# Side-chain replacements in a minibinder against ribosomal protein bL25

The target is the large ribosomal subunit protein bL25 from Cyanobacteriota.

Target sequence: MALTVETKKRPEGSKPKALRRAGFIPANLYGHNGRESISLVVDAKVVERLLKAAAVKKTEIELNIPELEWTGKTILQEVQIHPAKGTPYHISFLATAKG

Starting binder sequence: NYERYAAVDFVKDVAEELSLPPAIELIIEFLKKSSRRMRRFLAREVAEFYRKRGEEEKARKFLEAFRKIQ

Predicted complex (target, then binder):
């Protein structure tokens, strides 16, 4: 069973509180191209569904970044939870290669 | 190395958005999972972020917590 997650590039200079008010969770993608990291945002409702369906460091996720015409297999490498609110604070996706 | 670039955005977001107890909790737990070289690099970035905003007390308290995990 494959999960697909639609993402957007994080707007340059955007502030995390404003992104959250707009309904987005900050995220990133790494491991896709050497040492490069792409800053992303993900719709908070999508994140909520993802966390119910996926196991950290295990579930394969097809990550889509339409603005970059990038689609690839990743895992949900890490999720940081807001210590006071208990809500998702930040999400890291690690690109995987099929051997 | 790719962890380095992704980590800088994360720690700066935390320092900007959260008050000090939860900010220290998130950043310090993240640093414990990083190499010692990465810990020093990220700790410098966090402290400088606070100082540039005139928040010297936050920089001091963060660095106190960082020294305990070096």
């Amino acid at each position: 069973m494959a999960l697909t997650v639609e993402t957007k590039k994080r707007p340059e200079g955007s502030k995390p509180k404003a992104l959250r008010r707009a309904g987005f969770i900050p995220a990133n993608l790494y491991g896709h191209n050497g040492r490069e990291s792409i800053s992303l945002v993900v719709d908070a409702k999508v994140v909520e569904r993802l966390l119910k369906a996926a196991a950290v460091k295990k579930t394969e996720i097809e990550l889509n970044i339409p603005e970059l015409e990038w689609t690839g297999k990743t895992i949900l490498q890490e999720v940081q939870i807001h210590p006071a609110k208990g809500t998702p604070y930040h999400i890291s996706f690690l690109a995987t290669a099929k051997g | 190395n790719y962890e380095r670039y992704a980590a800088v955005d994360f720690v700066k977001d935390v320092a900007e958005e959260l008050s000090l107890p939860p900010a220290i909790e998130l950043i310090i737990e993240f640093l414990k999972k990083s190499s010692r070289r990465m810990r020093r690099f990220l700790a410098r970035e966090v402290a400088e972020f606070y100082r540039k905003r005139g928040e010297e007390e936050k920089a001091r308290k963060f660095l106190e917590a960082f020294r305990k995990i070096q």

All structures and binding changes here are computational predictions, not measurements.

## The binder's N-terminal loop and first helix

Step 1 makes the replacements Tyr2Ser/Phe30Asp in the binder. Tyr2, in the opening loop, rests against target Tyr30, Arg35 and Leu94, while Phe30, in helix 2, grazes target Glu78 and Gln80. Predicted binding by this variant trails that of the starting design. It has no reliable pose, so its contacts are unknown. Losing aromatic surface is a plausible cause, but neither replacement is tested alone.

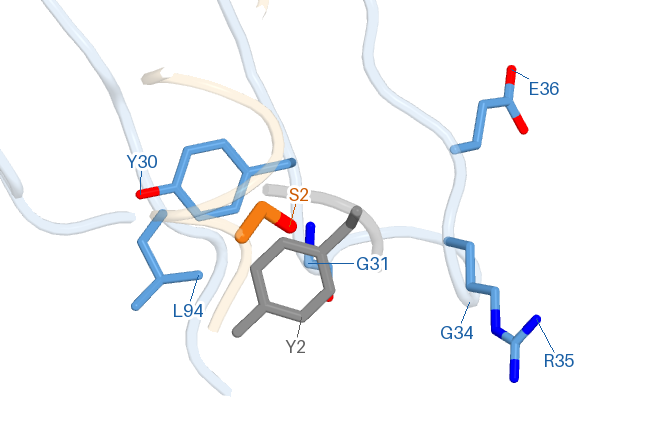
Tyr2Ser is overlaid on the earlier pose, with the old side chain gray, the new one orange, and target residues including Tyr30, Arg35 and Leu94 blue. These views use one predicted model apiece and draw its polar contacts as dashes; some don't hold up in repeat predictions, and the text doesn't count them.

Step 2 is Glu17Ile, in helix 1. The glutamate lies against target Pro16, forms a salt bridge with target Arg20 and hydrogen-bonds to target Tyr89. The variant is predicted to bind the target worse than the starting design. Its placement is uncertain, but isoleucine can make neither polar interaction, which probably explains the loss.

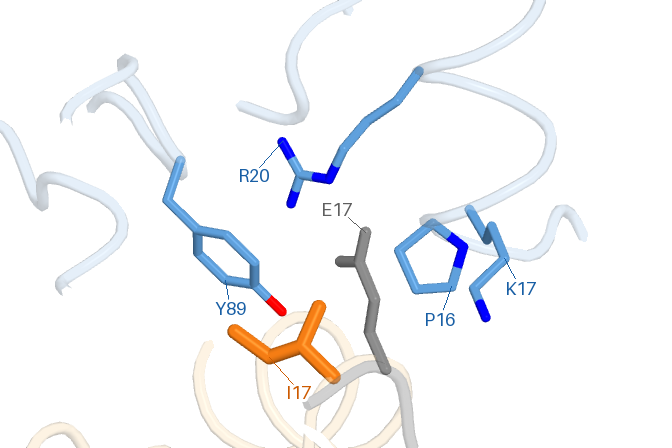
Glu17Ile is overlaid on the earlier pose beside target Pro16, Lys17, Arg20 and Tyr89.

Step 3 combines Ala6Ser/Glu17Asp in helix 1, where Ala6 touches target Asn28 and Glu17 links target Arg20 and Tyr89. Interaction with the target is expected to be disfavoured relative to the start. No dependable pose emerges. Aspartate keeps the charge but may be too short to reach the same partners, and the serine could also contribute.

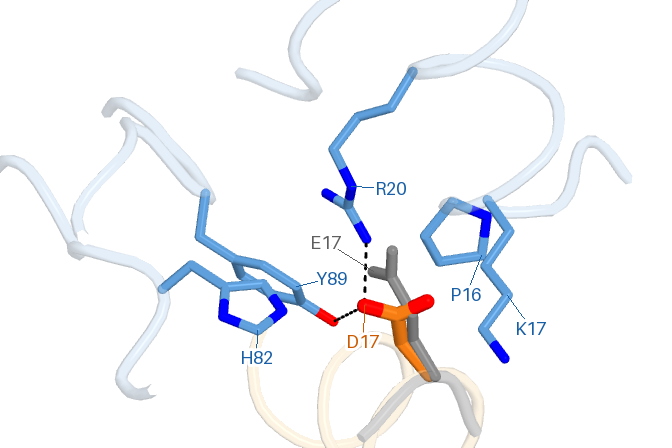
Glu17Asp is shown with target Pro16, Arg20, His82 and Tyr89.

## The helices opposite target Pro83 and Tyr89

Step 4 is Tyr5Asp/Pro22Asp. Tyr5, in helix 1, only brushes target Arg35 and Ser37, and Pro22, early in helix 2, sits against target Pro83. With these replacements, predicted binding would be improved over the start. Asp22 still meets that proline, Asp5 has no lasting contact, and binder Asp9 loses its hydrogen bond to target Ser39. The contacts do not explain the gain, though added negative charge may suit a site with several basic residues. Both replacements are carried forward in the best design so far.

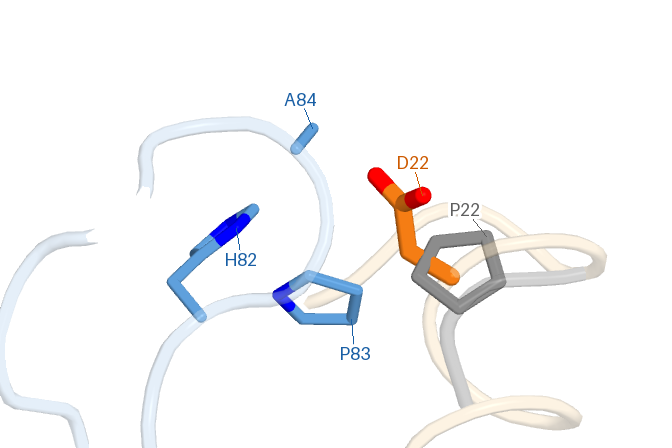
Pro22Asp is shown with target His82, Pro83 and Ala84.

Step 5 is Glu17Gln. Binder Glu17 now touches target Lys17 as well as Pro16, Arg20 and Tyr89. Modelled binding falls far behind that of the best design so far, and the variant cannot be placed with confidence. Glutamine has nearly the same shape and can still hydrogen-bond, so the charge that pairs with target Arg20 appears to matter.

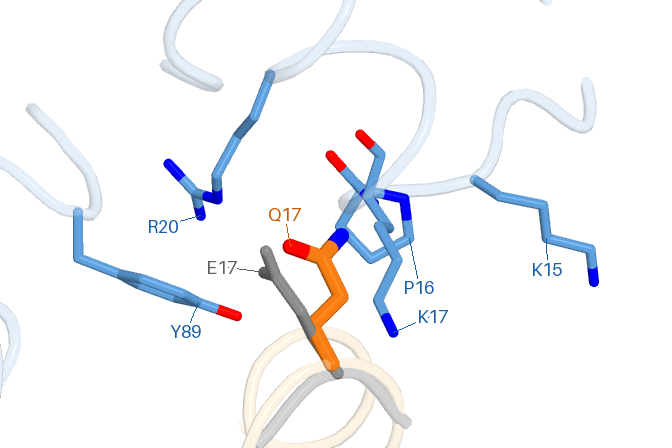
Glu17Gln is overlaid on the earlier pose near target Pro16, Lys17, Arg20 and Tyr89.

Step 6 makes Glu3Tyr/Asp13Glu. Glu3, in the opening loop, skims target Tyr30. Asp13, in helix 1, forms a salt bridge with target Arg10, touches target Pro16 and shares a backbone hydrogen bond with target Tyr89. The variant is predicted to bind far worse than the best design so far. Its pose is unresolved, and this step alone cannot separate the added ring from the lengthened acid.

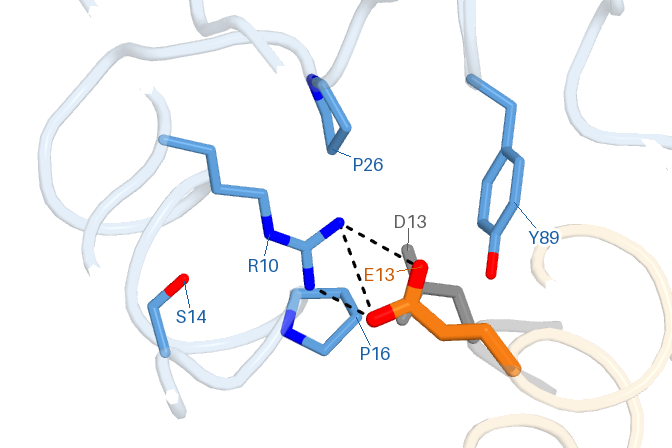
Asp13Glu is shown with target Arg10, Pro16 and Tyr89.

Step 7 is Phe10Gln/Glu25Asp. Phe10, in helix 1, nestles against target Gln80, Tyr89 and His90, and Glu25, in helix 2, leans on target Pro83. Under this variant, interaction is expected to be strongly disfavoured compared with the best design so far. The new contacts are unknown. A flexible amide probably substitutes poorly for a ring among aromatic neighbours, although the shorter Asp25 may share responsibility.

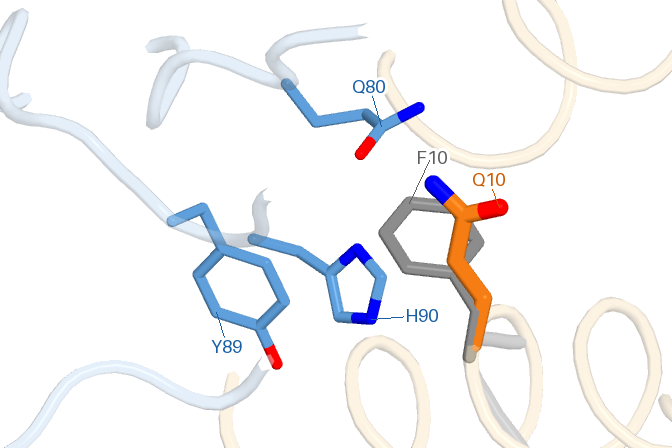
Phe10Gln is overlaid on the earlier pose beside target Gln80, Tyr89 and His90.

Step 8 pairs Val14Leu/Asp22Asn. Val14, in helix 1, meets target Tyr89 through packing and a backbone hydrogen bond, while Asp22 touches target Pro83. If both replacements were made, computed binding would be severely compromised relative to the best design so far. No trustworthy pose is available. Leucine might crowd the target tyrosine, or asparagine might remove a useful charge.

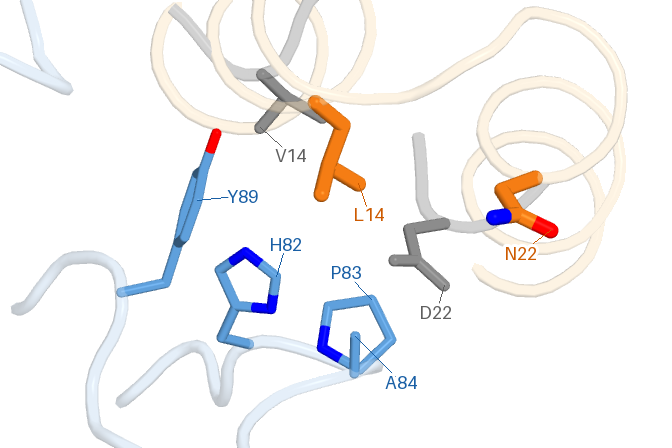
Val14Leu/Asp22Asn is shown with target His82, Pro83, Ala84 and Tyr89.

Step 9 is Glu17Asp/Ala47Leu. Glu17 bonds to target Arg20 and Tyr89, whereas Ala47, in helix 3, has no stable target contact. Predicted binding trails that of the best design so far by a wide margin, with no settled pose. As in step 3, the shorter acid is a likely cause, but an effect of Leu47 on the binder's fold cannot be excluded.

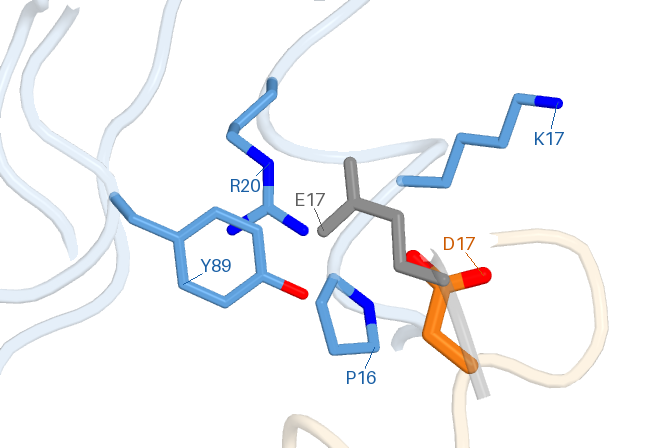
Glu17Asp is shown with target Pro16, Lys17, Arg20 and Tyr89.

Step 10 makes Asp22Tyr, where the aspartate rests on target Pro83. The variant is modelled to bind worse than the best design so far. Tyr22 covers target Pro83 and Ala84, but binder Leu26 loses its contact with target Gln80. The ring may shift helix 2, or the lost charge may outweigh the added packing.

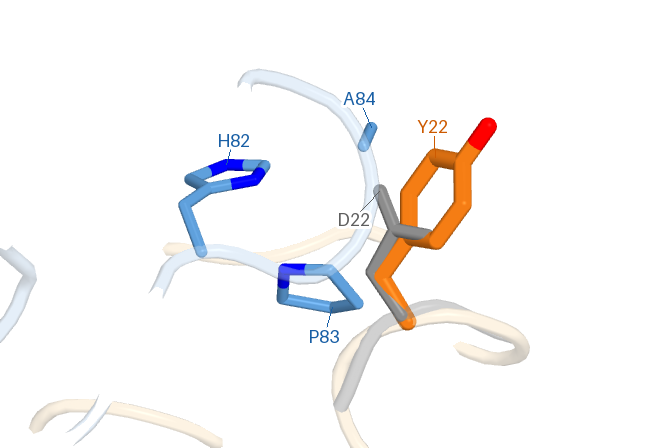
Asp22Tyr is shown with target His82, Pro83 and Ala84.

## Around target Arg10, Arg20 and Glu78

Step 11 is Asp13Glu alone, changing the residue that pairs with target Arg10 beside Pro16 and Tyr89. Interaction is predicted to be heavily disfavoured relative to the best design so far, and the binder's position is uncertain. Since the charge is unchanged, the extra methylene group probably fits poorly. This replacement could by itself account for step 6.

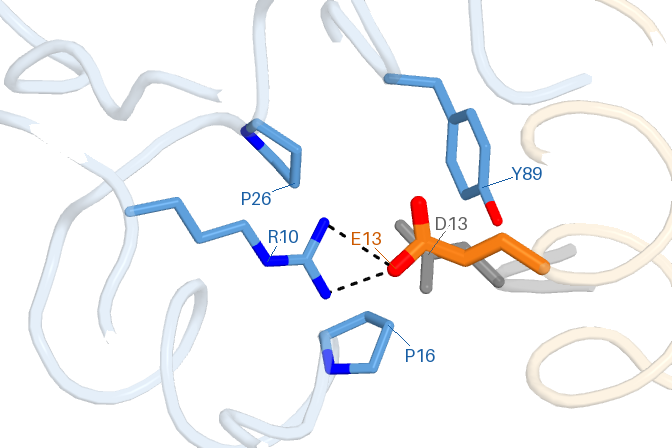
Asp13Glu is shown with target Arg10, Pro16, Pro26 and Tyr89.

Step 12 is Ser34Arg, in the loop after helix 2, where serine makes no persistent target contact. With this replacement, modelled binding would be improved over the best design so far. Arg34 forms a salt bridge with target Glu78, suggesting that a long, positive side chain can engage an acid beyond serine's reach. The replacement is carried forward.

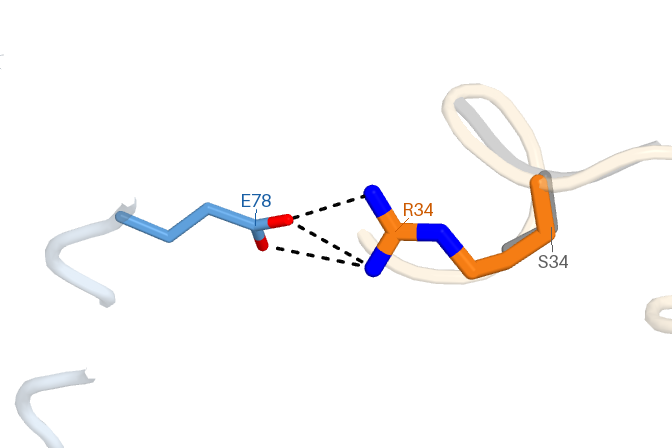
Ser34Arg is shown with target Glu78.

Step 13 combines Phe10His/Glu17Tyr. Phe10 lies against target Gln80, Tyr89 and His90, and Glu17 bonds to target Arg20 and Tyr89. Computed binding lags far behind that of the best design so far. No reliable pose results. Histidine is more polar than phenylalanine, and tyrosine cannot supply the salt bridge, so either could be responsible.

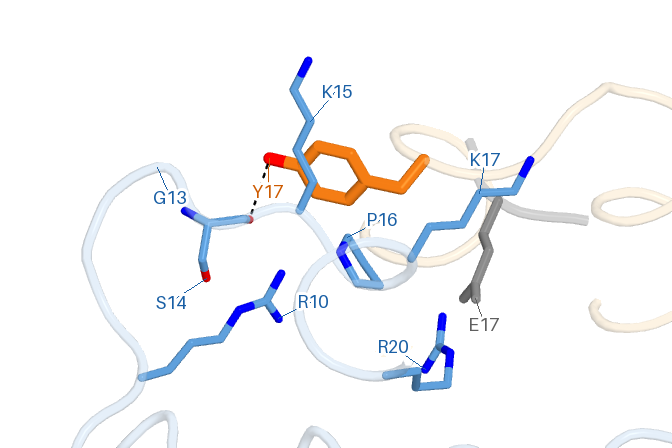
Glu17Tyr is shown with target Arg10, Lys15, Pro16, Lys17 and Arg20.

Step 14 is Asp9Glu, in helix 1, where the aspartate currently has no consistent target partner. The variant is predicted to bind better than the best design so far. Glu9 makes a salt bridge with target Arg10 and a hydrogen bond with target Ser39, probably thanks to its longer reach. The same lengthening is disfavoured at binder position 13, so even a conservative replacement depends on its setting. Glu9 is carried forward.

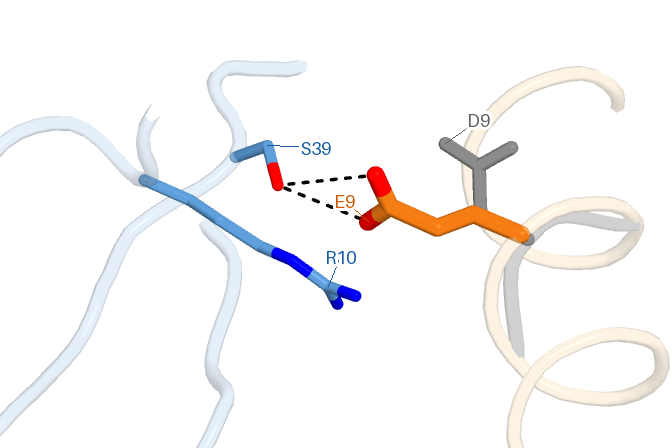
Asp9Glu is shown with target Arg10 and Ser39.

## The target surface near Asn28, Ser37 and Tyr89

Step 15 makes Glu3Tyr alone. Binder Glu3 now lies against target Tyr30, Arg35 and Ser37. Interaction is expected to be essentially unaffected compared with the best design so far. Tyr3 makes only glancing contact with target Arg35, suggesting that the glutamate's packing is dispensable. The design keeps Glu3.

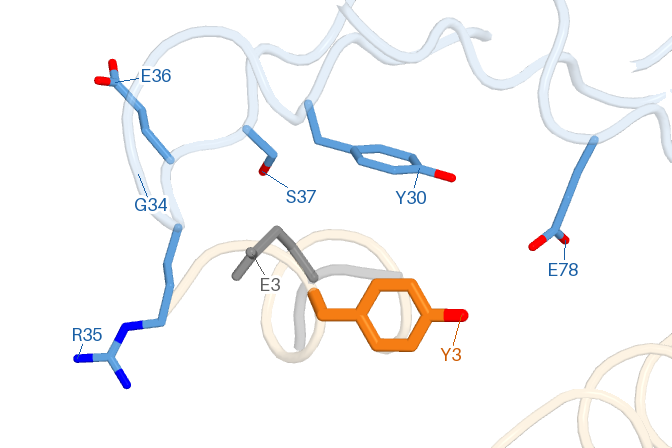
Glu3Tyr is shown with target Tyr30, Arg35 and Ser37.

Step 16 is Glu3Asp/Glu17Gln, altering that same loop residue and the partner of target Arg20 and Tyr89. If these replacements were made, predicted binding would be badly compromised relative to the best design so far. Asp3 just grazes target Ser37, and Gln17 touches only target Lys17. Binder Asp13 and Val14 also lose their backbone hydrogen bonds to target Tyr89. Together with step 5, this suggests that Glu17 helps hold helix 1 in place.

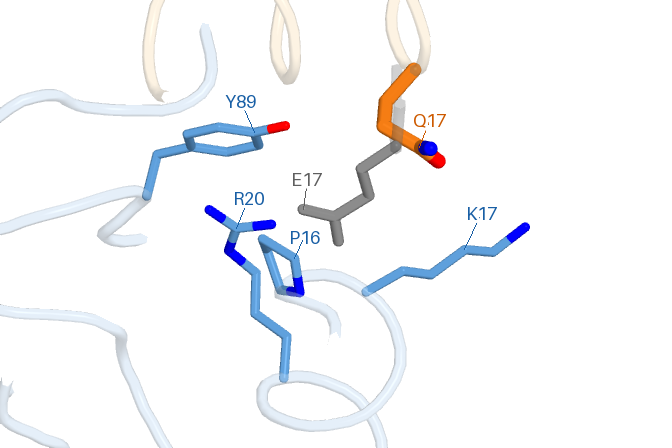
Glu17Gln is shown with target Pro16, Lys17, Arg20 and Tyr89.

Step 17 is Ala6Gln, in helix 1, where alanine lightly touches target Asn28 and Ser37. Modelled binding trails that of the best design so far. Gln6 presses against both residues and hydrogen-bonds to them, so the contacts do not explain the loss. The new bonds may fail to repay the cost of desolvating and immobilising the amide.

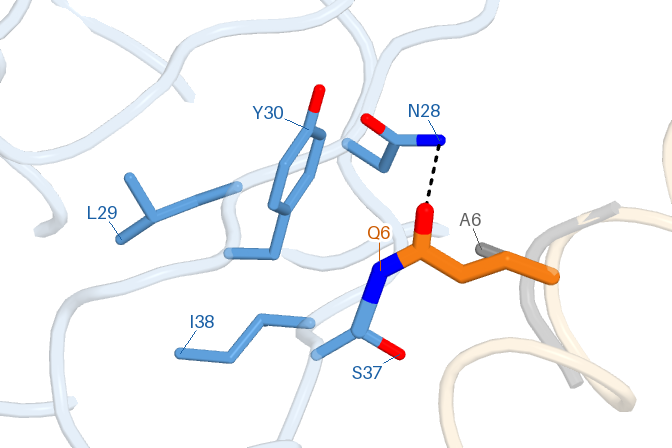
Ala6Gln is shown with target Asn28, Tyr30 and Ser37.

Step 18 makes Glu9Trp/Leu18Thr. Glu9 bonds to target Arg10 and Ser39, and Leu18, in the loop after helix 1, rests on target His82 and Tyr89. The variant is predicted to bind much worse than the best design so far. Its pose is uncertain. Tryptophan removes a paired charge and threonine offers less hydrophobic surface, and either may contribute.

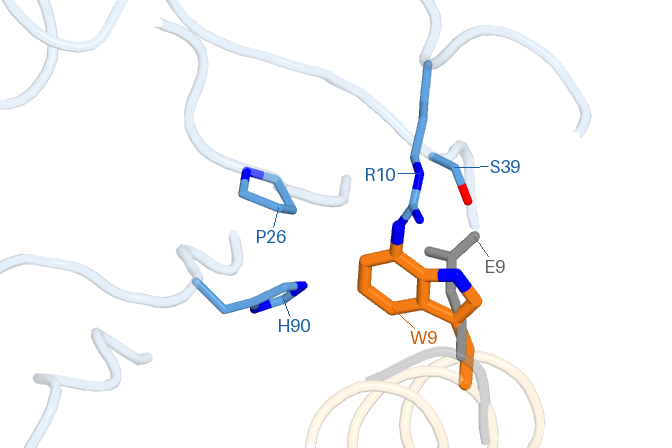
Glu9Trp is shown with target Arg10, Pro26, Ser39 and His90.

## The whole interface

The best design overall carries Tyr5Asp/Asp9Glu/Pro22Asp/Ser34Arg. Its interface is modelled with confidence, and it is predicted to bind far better than the start.

Final binder sequence: NYERDAAVEFVKDVAEELSLPDAIELIIEFLKKRSRRMRRFLAREVAEFYRKRGEEEKARKFLEAFRKIQ

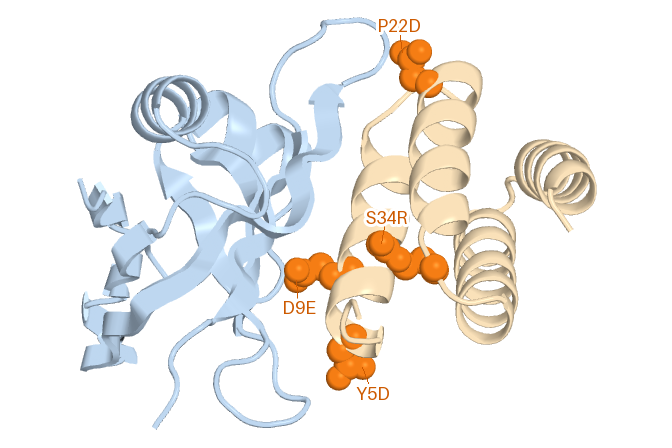
The final complex shows the target in pale blue and the binder in pale orange, with side chains that differ from the start as orange spheres.

The predictions favour a binder whose first helix presents acids to the target's basic residues. Binder Glu9 and Asp13 pair with target Arg10, binder Glu17 with target Arg20, and the untested binder Glu16 with target Lys15. Length matters alongside charge: glutamate is preferred at positions 9 and 17, and aspartate at 13.

Binder Phe10, Val14, Leu18 and Leu26 supply hydrophobic packing around target Tyr89. The predictions support keeping these, although Leu26 is never varied and the others change only in pairs. They also favour arginine at binder position 34, facing target Glu78, and aspartates at 5 and 22 taken together. Binder Tyr2 ends up hydrogen-bonded to target Asn28 and Ser92, while neighbouring position 3 tolerates either glutamate or tyrosine.

The predictions argue against neutralising binder Glu17, lengthening Asp13, or placing glutamine at position 6 or tyrosine at 22, even though these last two make new contacts.